User: The target is a bacterial DUF1036 domain-containing protein.

Target sequence: MKASDGRTHRRATRFLLAFALLAILSAPARADFRVCNKTHALINIAVGTDAGEAFKTEGWWVATPGSCATPIRGPLKSRFVYLYATDIDGVDLVTGTATMCIDRGKFTAFGADNCWRRGLQAVTFAEIDTLDSSDWTTFLTDPRK

Starting binder: MKEYLPKLKKKLEKFYNEHPDEIFIINFNQDEAKKFKEVLKSRGFDISDLSDDEIADLYADIEFVLKLKKIISYKDLSKEEILEILKI

Co-folded model of the target and the binder:
Amino acid sequence: MKASDGRTHRRATRFLLAFALLAILSAPARADFRVCNKTHALINIAVGTDAGEAFKTEGWWVATPGSCATPIRGPLKSRFVYLYATDIDGVDLVTGTATMCIDRGKFTAFGADNCWRRGLQAVTFAEIDTLDSSDWTTFLTDPRK
Amino acid sequence: MKEYLPKLKKKLEKFYNEHPDEIFIINFNQDEAKKFKEVLKSRGFDISDLSDDEIADLYADIEFVLKLKKIISYKDLSKEEILEILKI
């Protein structure tokens, strides 16, 4: 019946308008911790985060020159993120004071204590103060191109 | 603003070759991006032709020069001082 179609049509139109308005009002959340390589060489990246009961370190991400890696996805939940990075020759690209654990291959480690006893290596991570921001980008520069 | 980017990149390449031991960490977020864009616009720069990635890259390049010159912040710089950085 045409009267029923008109009523159904108006309800469908209101649903489409609601979806369009909701889409217009929905802004993407600011998120992620990115590390961008402004050097001329590959870089290796490990990150440390507060996982509640212990710090968690993870590796490795690789960023080619001019590209970024995203070691932490989603809105940042901690003010401090810890960063360790090397070039292809193993030269540290960050200066840090926070000793945490890494491994040679892909790894996830919990706790910053007793790295050697656990078969891990202790290195110094840089503490990055994200100022309670939900997104962060760190550029690593190397004047030697 | 886009007309300055190739000149800035060329000058930075030369400067990097002359200072090979200068490695910096430069930090950025979207709140700083908004402040940076507002400063550039308030100084009279037309940034409407720059993408978000180009803005981020420009920020990192300017901050690199500021760190080398031991200038604390872009926020107090005049248009002329920013132009001097861009044309180095």

Advisor: Every structure and outcome here reflects a computed prediction of the interface rather than a laboratory measurement.

User: How does the first trial, D61Y, fare?

Advisor: It underperforms the start by a wide margin in silico. Binder D61, on helix 3, forms a salt bridge with target K38, whereas the variant cannot be placed reliably. Trading a complementary charge for a bulky neutral ring is a plausible cause.

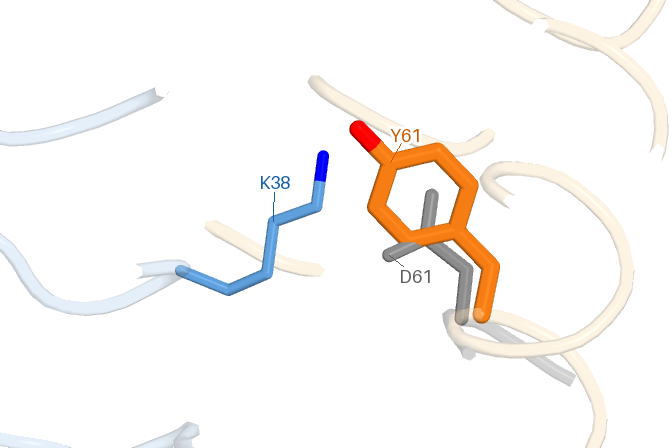
D61Y beside target K38, with the old side chain gray, the new one orange and the target blue. The close-ups each come from a single predicted structure, whose polar contacts are dashed; the text counts only contacts that most of the models share.

User: What about Y16E/I26F?

Advisor: This pair also greatly underperforms in silico. Binder Y16, on helix 1, rests against target P143 and K145, while I26, on the binder's strand, shares a backbone hydrogen bond with target F139 and packs against it. No dependable pose emerges, so the effects of the new charge and the larger ring cannot be separated.

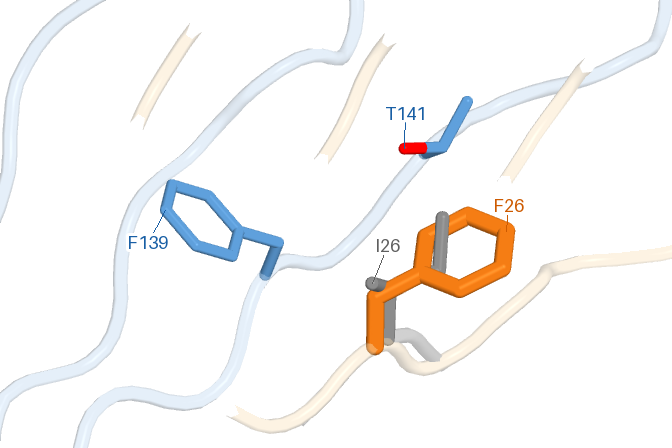
I26F with target F139 and T141.

User: And E13Y/N29D?

Advisor: In silico, it underperforms severely. Binder E13, on helix 1, makes a salt bridge with target K145, and loop residue N29 hydrogen-bonds to target S133 while touching D135 and W136. The variant's placement is uncertain, but tyrosine cannot keep the salt bridge, and aspartate might repel target D135.

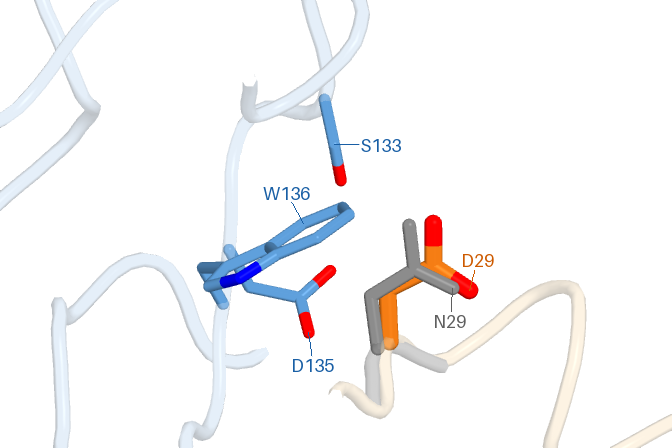
N29D with target S133, D135 and W136.

User: What does H19V/I26L do?

Advisor: It underperforms the incumbent, still the starting design, in silico. In the binder's loop, V19 packs against target P143, which histidine only grazed. Binder L26 keeps the contacts with target F139 and adds T141. A salt bridge appears between binder D21 and target R144, while one between binder D31 and target R30 disappears. These mixed changes leave the decline unexplained.

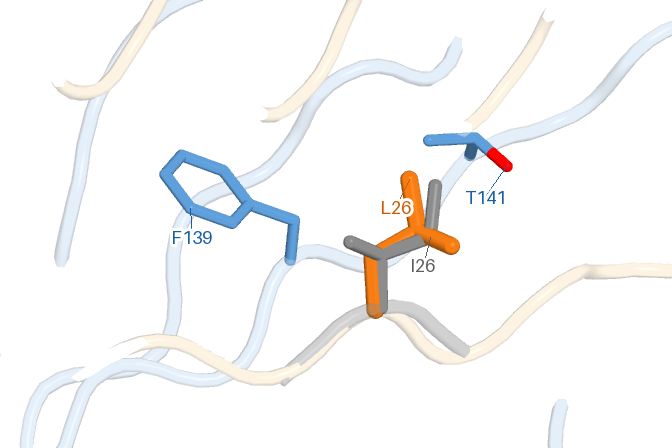
I26L with target F139 and T141.

User: How about F28M/D61S?

Advisor: It underperforms heavily in silico, with no trustworthy pose. Binder strand residue F28 pairs its backbone with target T137 and lies against F139. The replacements remove both that aromatic ring and the charge facing target K38, and either loss could matter.

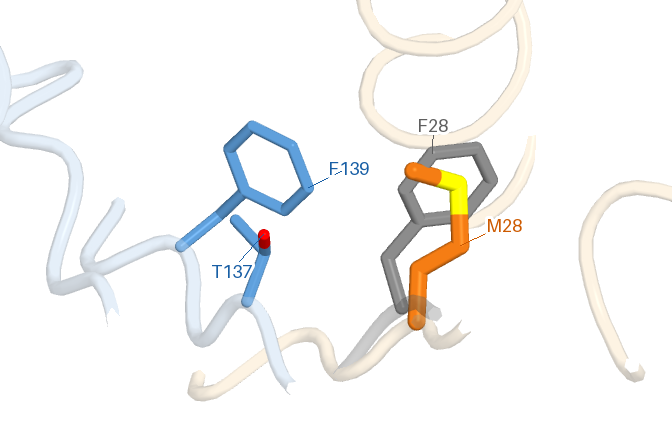
F28M with target T137 and F139.

User: What happens with Y16Q/F28Y?

Advisor: It outperforms the start in silico and becomes the incumbent. Binder Q16 still touches target P143 but no longer K145. Binder Y28 keeps the backbone bond and the contact with target F139, and now packs against T137 too. Extending the ring with a hydroxyl may improve the fit, though neither replacement is tested alone.

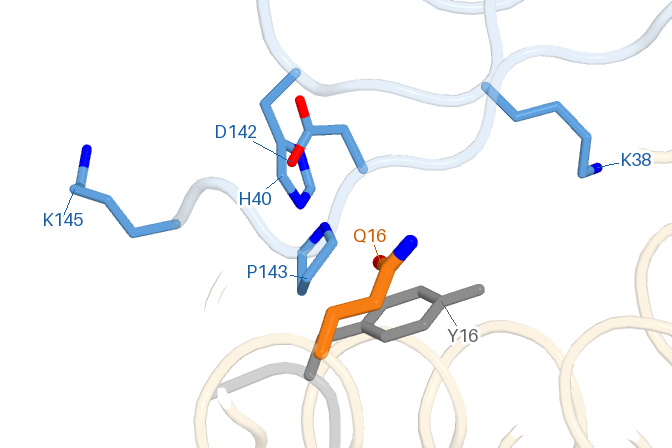
Y16Q with nearby target residues, including D142, P143 and K145.

User: And D21Y/Y28N?

Advisor: This variant greatly underperforms the new incumbent in silico and has no reliable placement. Binder loop residue D21 only brushes target P143, whereas Y28 lies against target T137 and F139. Small, polar asparagine may cover that surface poorly, but the new loop tyrosine could also contribute.

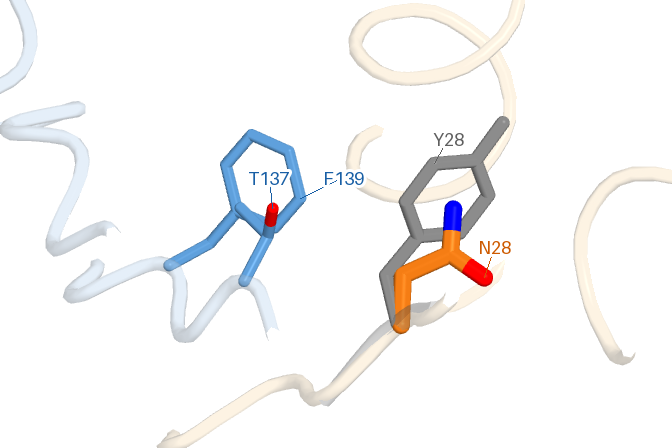
Y28N with target T137 and F139.

User: What comes of I55L/L68V?

Advisor: It outperforms the incumbent in silico, and both replacements are carried forward. Neither helix 3 position contacts the target consistently, before or after, but binder F64 gains a contact with target P143. The benefit may be indirect, perhaps through how the helix settles.

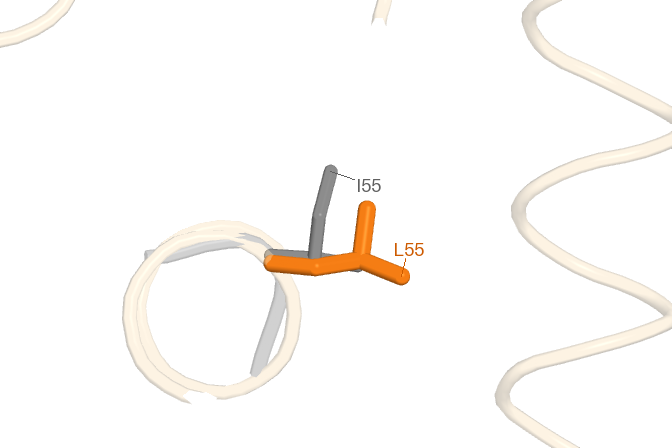
I55L, with no target residue near enough to draw.

User: How does I23S fare?

Advisor: Serine outperforms isoleucine in silico and joins the incumbent. In the binder's loop, I23 only skims target L93, T141 and P143, while S23 hydrogen-bonds to the backbone of target T141 and packs against D142 and P143. Binder Q16 and P20 gain hydrogen bonds to target R144, as Q16 and F64 leave target P143. A small polar side chain seems to suit this exposed backbone.

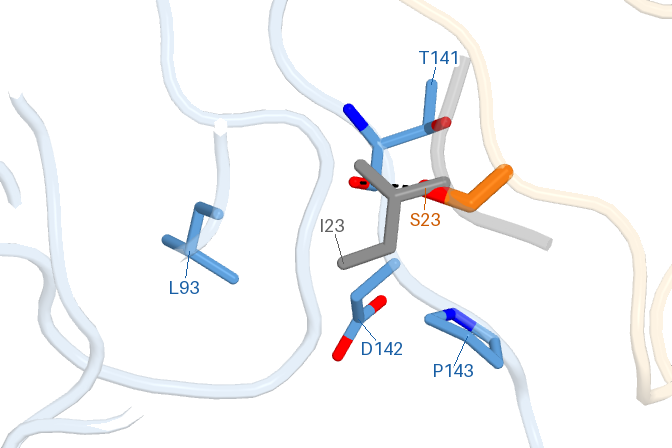
I23S with target L93, T141, D142 and P143.

User: What about P20L/I26D?

Advisor: It underperforms sharply in silico, and the pose is unresolved. Binder loop residue P20 has a backbone bond with target R144, and I26 packs against target F139. Removing proline may loosen the loop, and burying aspartate beside an aromatic ring is probably costly.

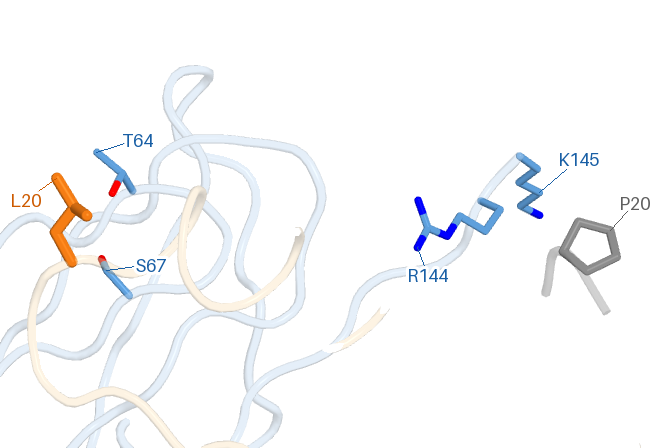
P20L laid onto the earlier design's pose, with target T64, S67, R144 and K145.

User: And I26V/Y28L?

Advisor: In silico, this trial underperforms by a large margin. Both strand positions keep their backbone bonds and touch target F139, but binder L28 lacks tyrosine's packing against target T137. Binder Q16 and P20 also lose target R144. The smaller side chains may fill the interface less well.

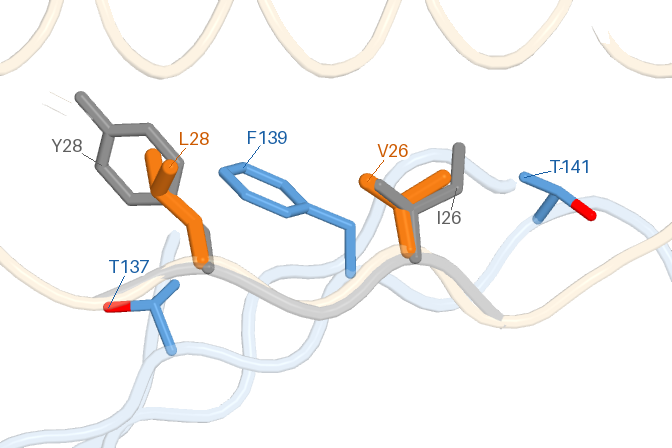
I26V/Y28L with target T137, F139 and T141.

User: What does N27P do?

Advisor: Proline underperforms drastically in silico. Binder N27 hydrogen-bonds to target W136 and T138, while P27 retains only packing against W136. Binder Q16 also loses target R144, and S23 its bond to target T141. Proline lacks hydrogen-bond donors and restricts the backbone, so it probably fits this strand poorly.

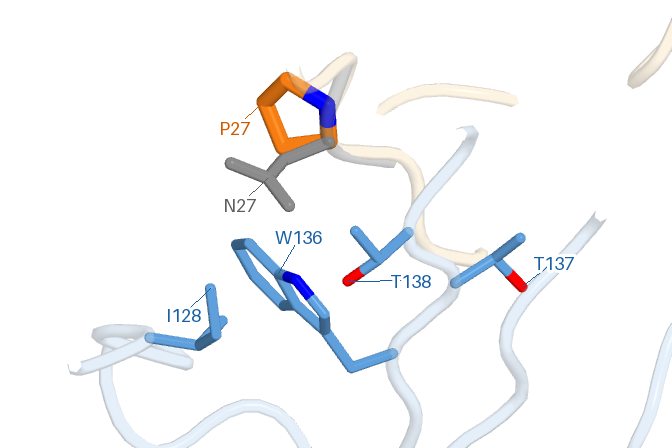
N27P with target I128, W136, T137 and T138.

User: How about Q30K/D52Q?

Advisor: The pair underperforms in silico. On binder helix 2, K30 keeps glutamine's contacts with target D135 but swaps packing against target R30 for a bond to its backbone. Binder Q52, on helix 3, grazes that arginine, where aspartate had no steady contact. Binder Q16 and P20 lose target R144. Lysine near arginine might be unfavorable, but the cause is unclear.

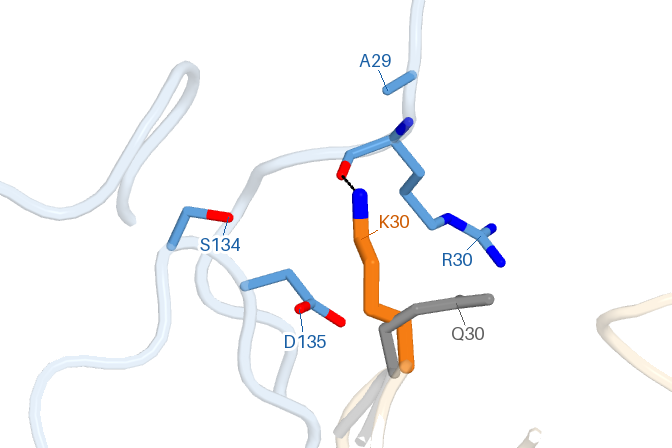
Q30K with target A29, R30, S134 and D135.

User: And L8F/Y28K?

Advisor: It strongly underperforms in silico, yielding no credible pose. Binder L8, on helix 1, has no consistent target contact, so phenylalanine might disturb the binder's own packing. Lysine, meanwhile, puts a flexible charged chain where a ring met target T137 and F139.

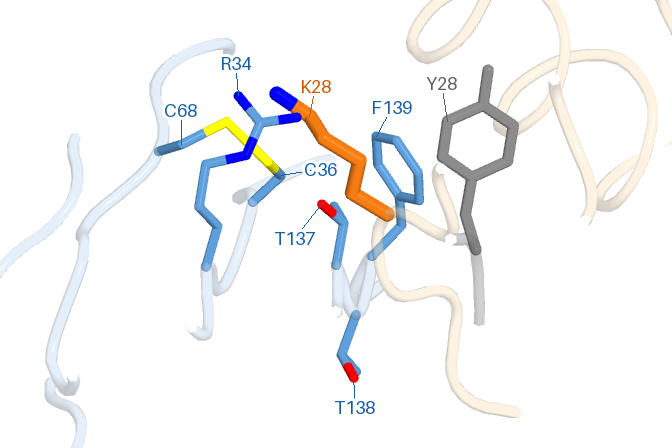
Y28K laid onto the earlier design's pose, with target residues including R34, T137 and F139.

User: What happens with Q16P/A56R?

Advisor: It underperforms the incumbent in silico. Binder P16 loses glutamine's contacts with target R144. On helix 3, binder A56 hardly reaches target F139, while R56 packs against R34, T137 and F139, and binder Y28 loses its packing against T137. Repulsion from target R34, crowding or proline's strain on helix 1 could each contribute.

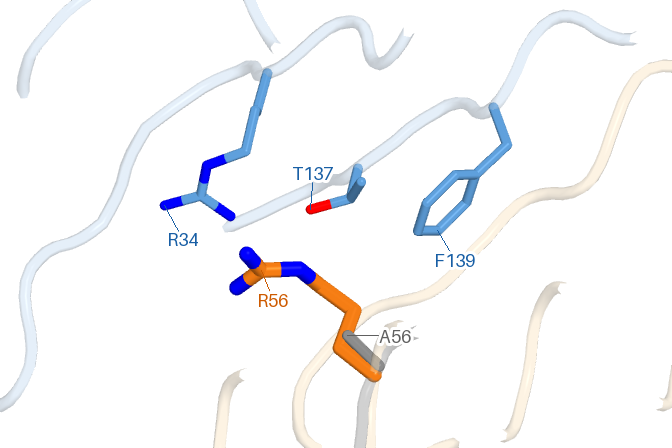
A56R with target R34, T137 and F139.

User: How does P20W/I26A fare?

Advisor: In silico, it underperforms substantially. Binder W20 loses the backbone bond to target R144 and only brushes that loop, to which binder Q16 and S23 also lose hydrogen bonds. Binder A26 retains both kinds of contact with target F139, though a methyl group presumably fills less of the space.

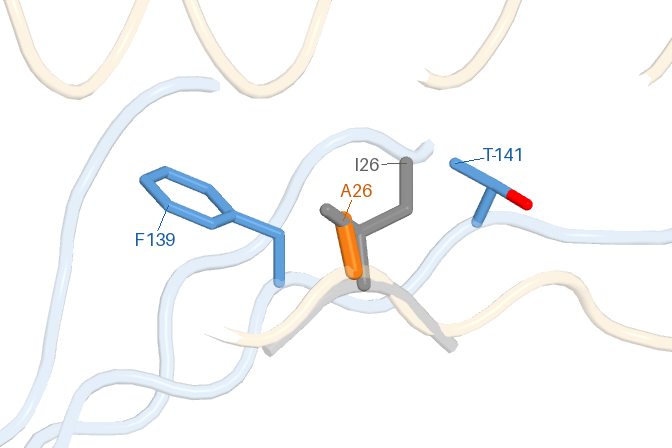
I26A with target F139 and T141.

User: What about N17Q?

Advisor: It roughly matches the incumbent in silico and is not kept. Binder N17, on helix 1, grazes target R144, and Q17 has no steady contact. Binder Q16 and P20 lose R144 as well, suggesting that those contacts are dispensable and do not alone explain earlier declines.

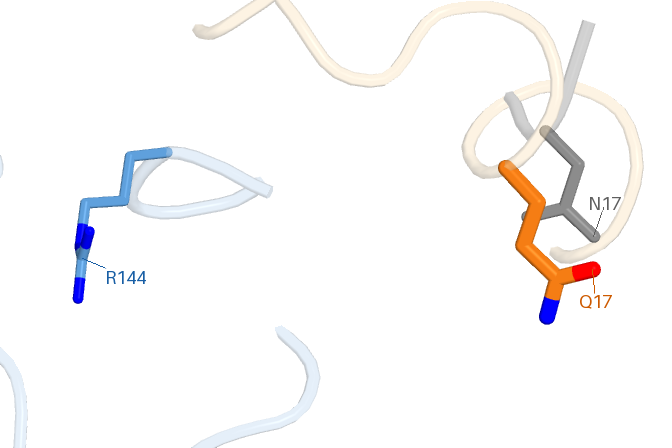
N17Q with target R144.

User: And I26V/N27H?

Advisor: The result is about level in silico, so the incumbent stays. Binder V26 keeps the contacts with target F139, while H27 preserves the hydrogen bonds to target W136 and T138 and adds packing against I128 and T138. Binder S23 loses its bond to target T141. Valine's tolerance here hints that Y28L drove the I26V/Y28L decline, unless histidine is compensating.

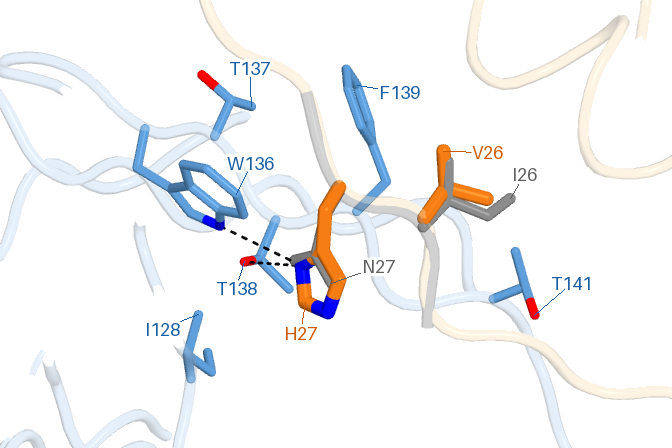
I26V/N27H with target residues including I128, W136, T138 and F139.

User: Which design is best overall?

Advisor: The incumbent carrying Y16Q/I23S/F28Y/I55L/L68V, which far outperforms the start in silico and has a confidently predicted interface.

Final binder: MKEYLPKLKKKLEKFQNEHPDESFIINYNQDEAKKFKEVLKSRGFDISDLSDDELADLYADIEFVLKVKKIISYKDLSKEEILEILKI

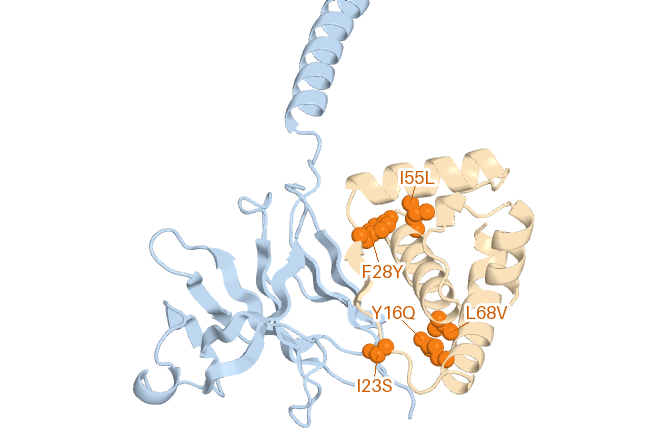
The final complex, with the target pale blue, the binder pale orange and side chains differing from the start as orange spheres.

User: What does this target want from a binder?

Advisor: The predictions favor a binder strand running along the target's own, with backbone bonds from binder positions 24, 26 and 28 to target T141, F139 and T137. They prefer a branched hydrophobic residue at 26, isoleucine or possibly valine, and an aromatic ring at 28, both against target F139. Binder position 27 suits a hydrogen-bonding side chain, asparagine or apparently histidine, facing target W136 and T138. At 23, small polar serine is preferred to isoleucine.

Around that core, the favored design keeps binder N29 and Q30 against target D135, and offers acidic residues to basic ones: binder D53 to target R34, and binder D57 and D61 to target K38.

The predictions argue against proline at binder position 27 and tyrosine in place of D61. Less directly, since the evidence comes from paired replacements, they also disfavor losing the ring at 28, putting a charged, bulky or tiny residue at 26, and adding like charges beside target R34 or D135.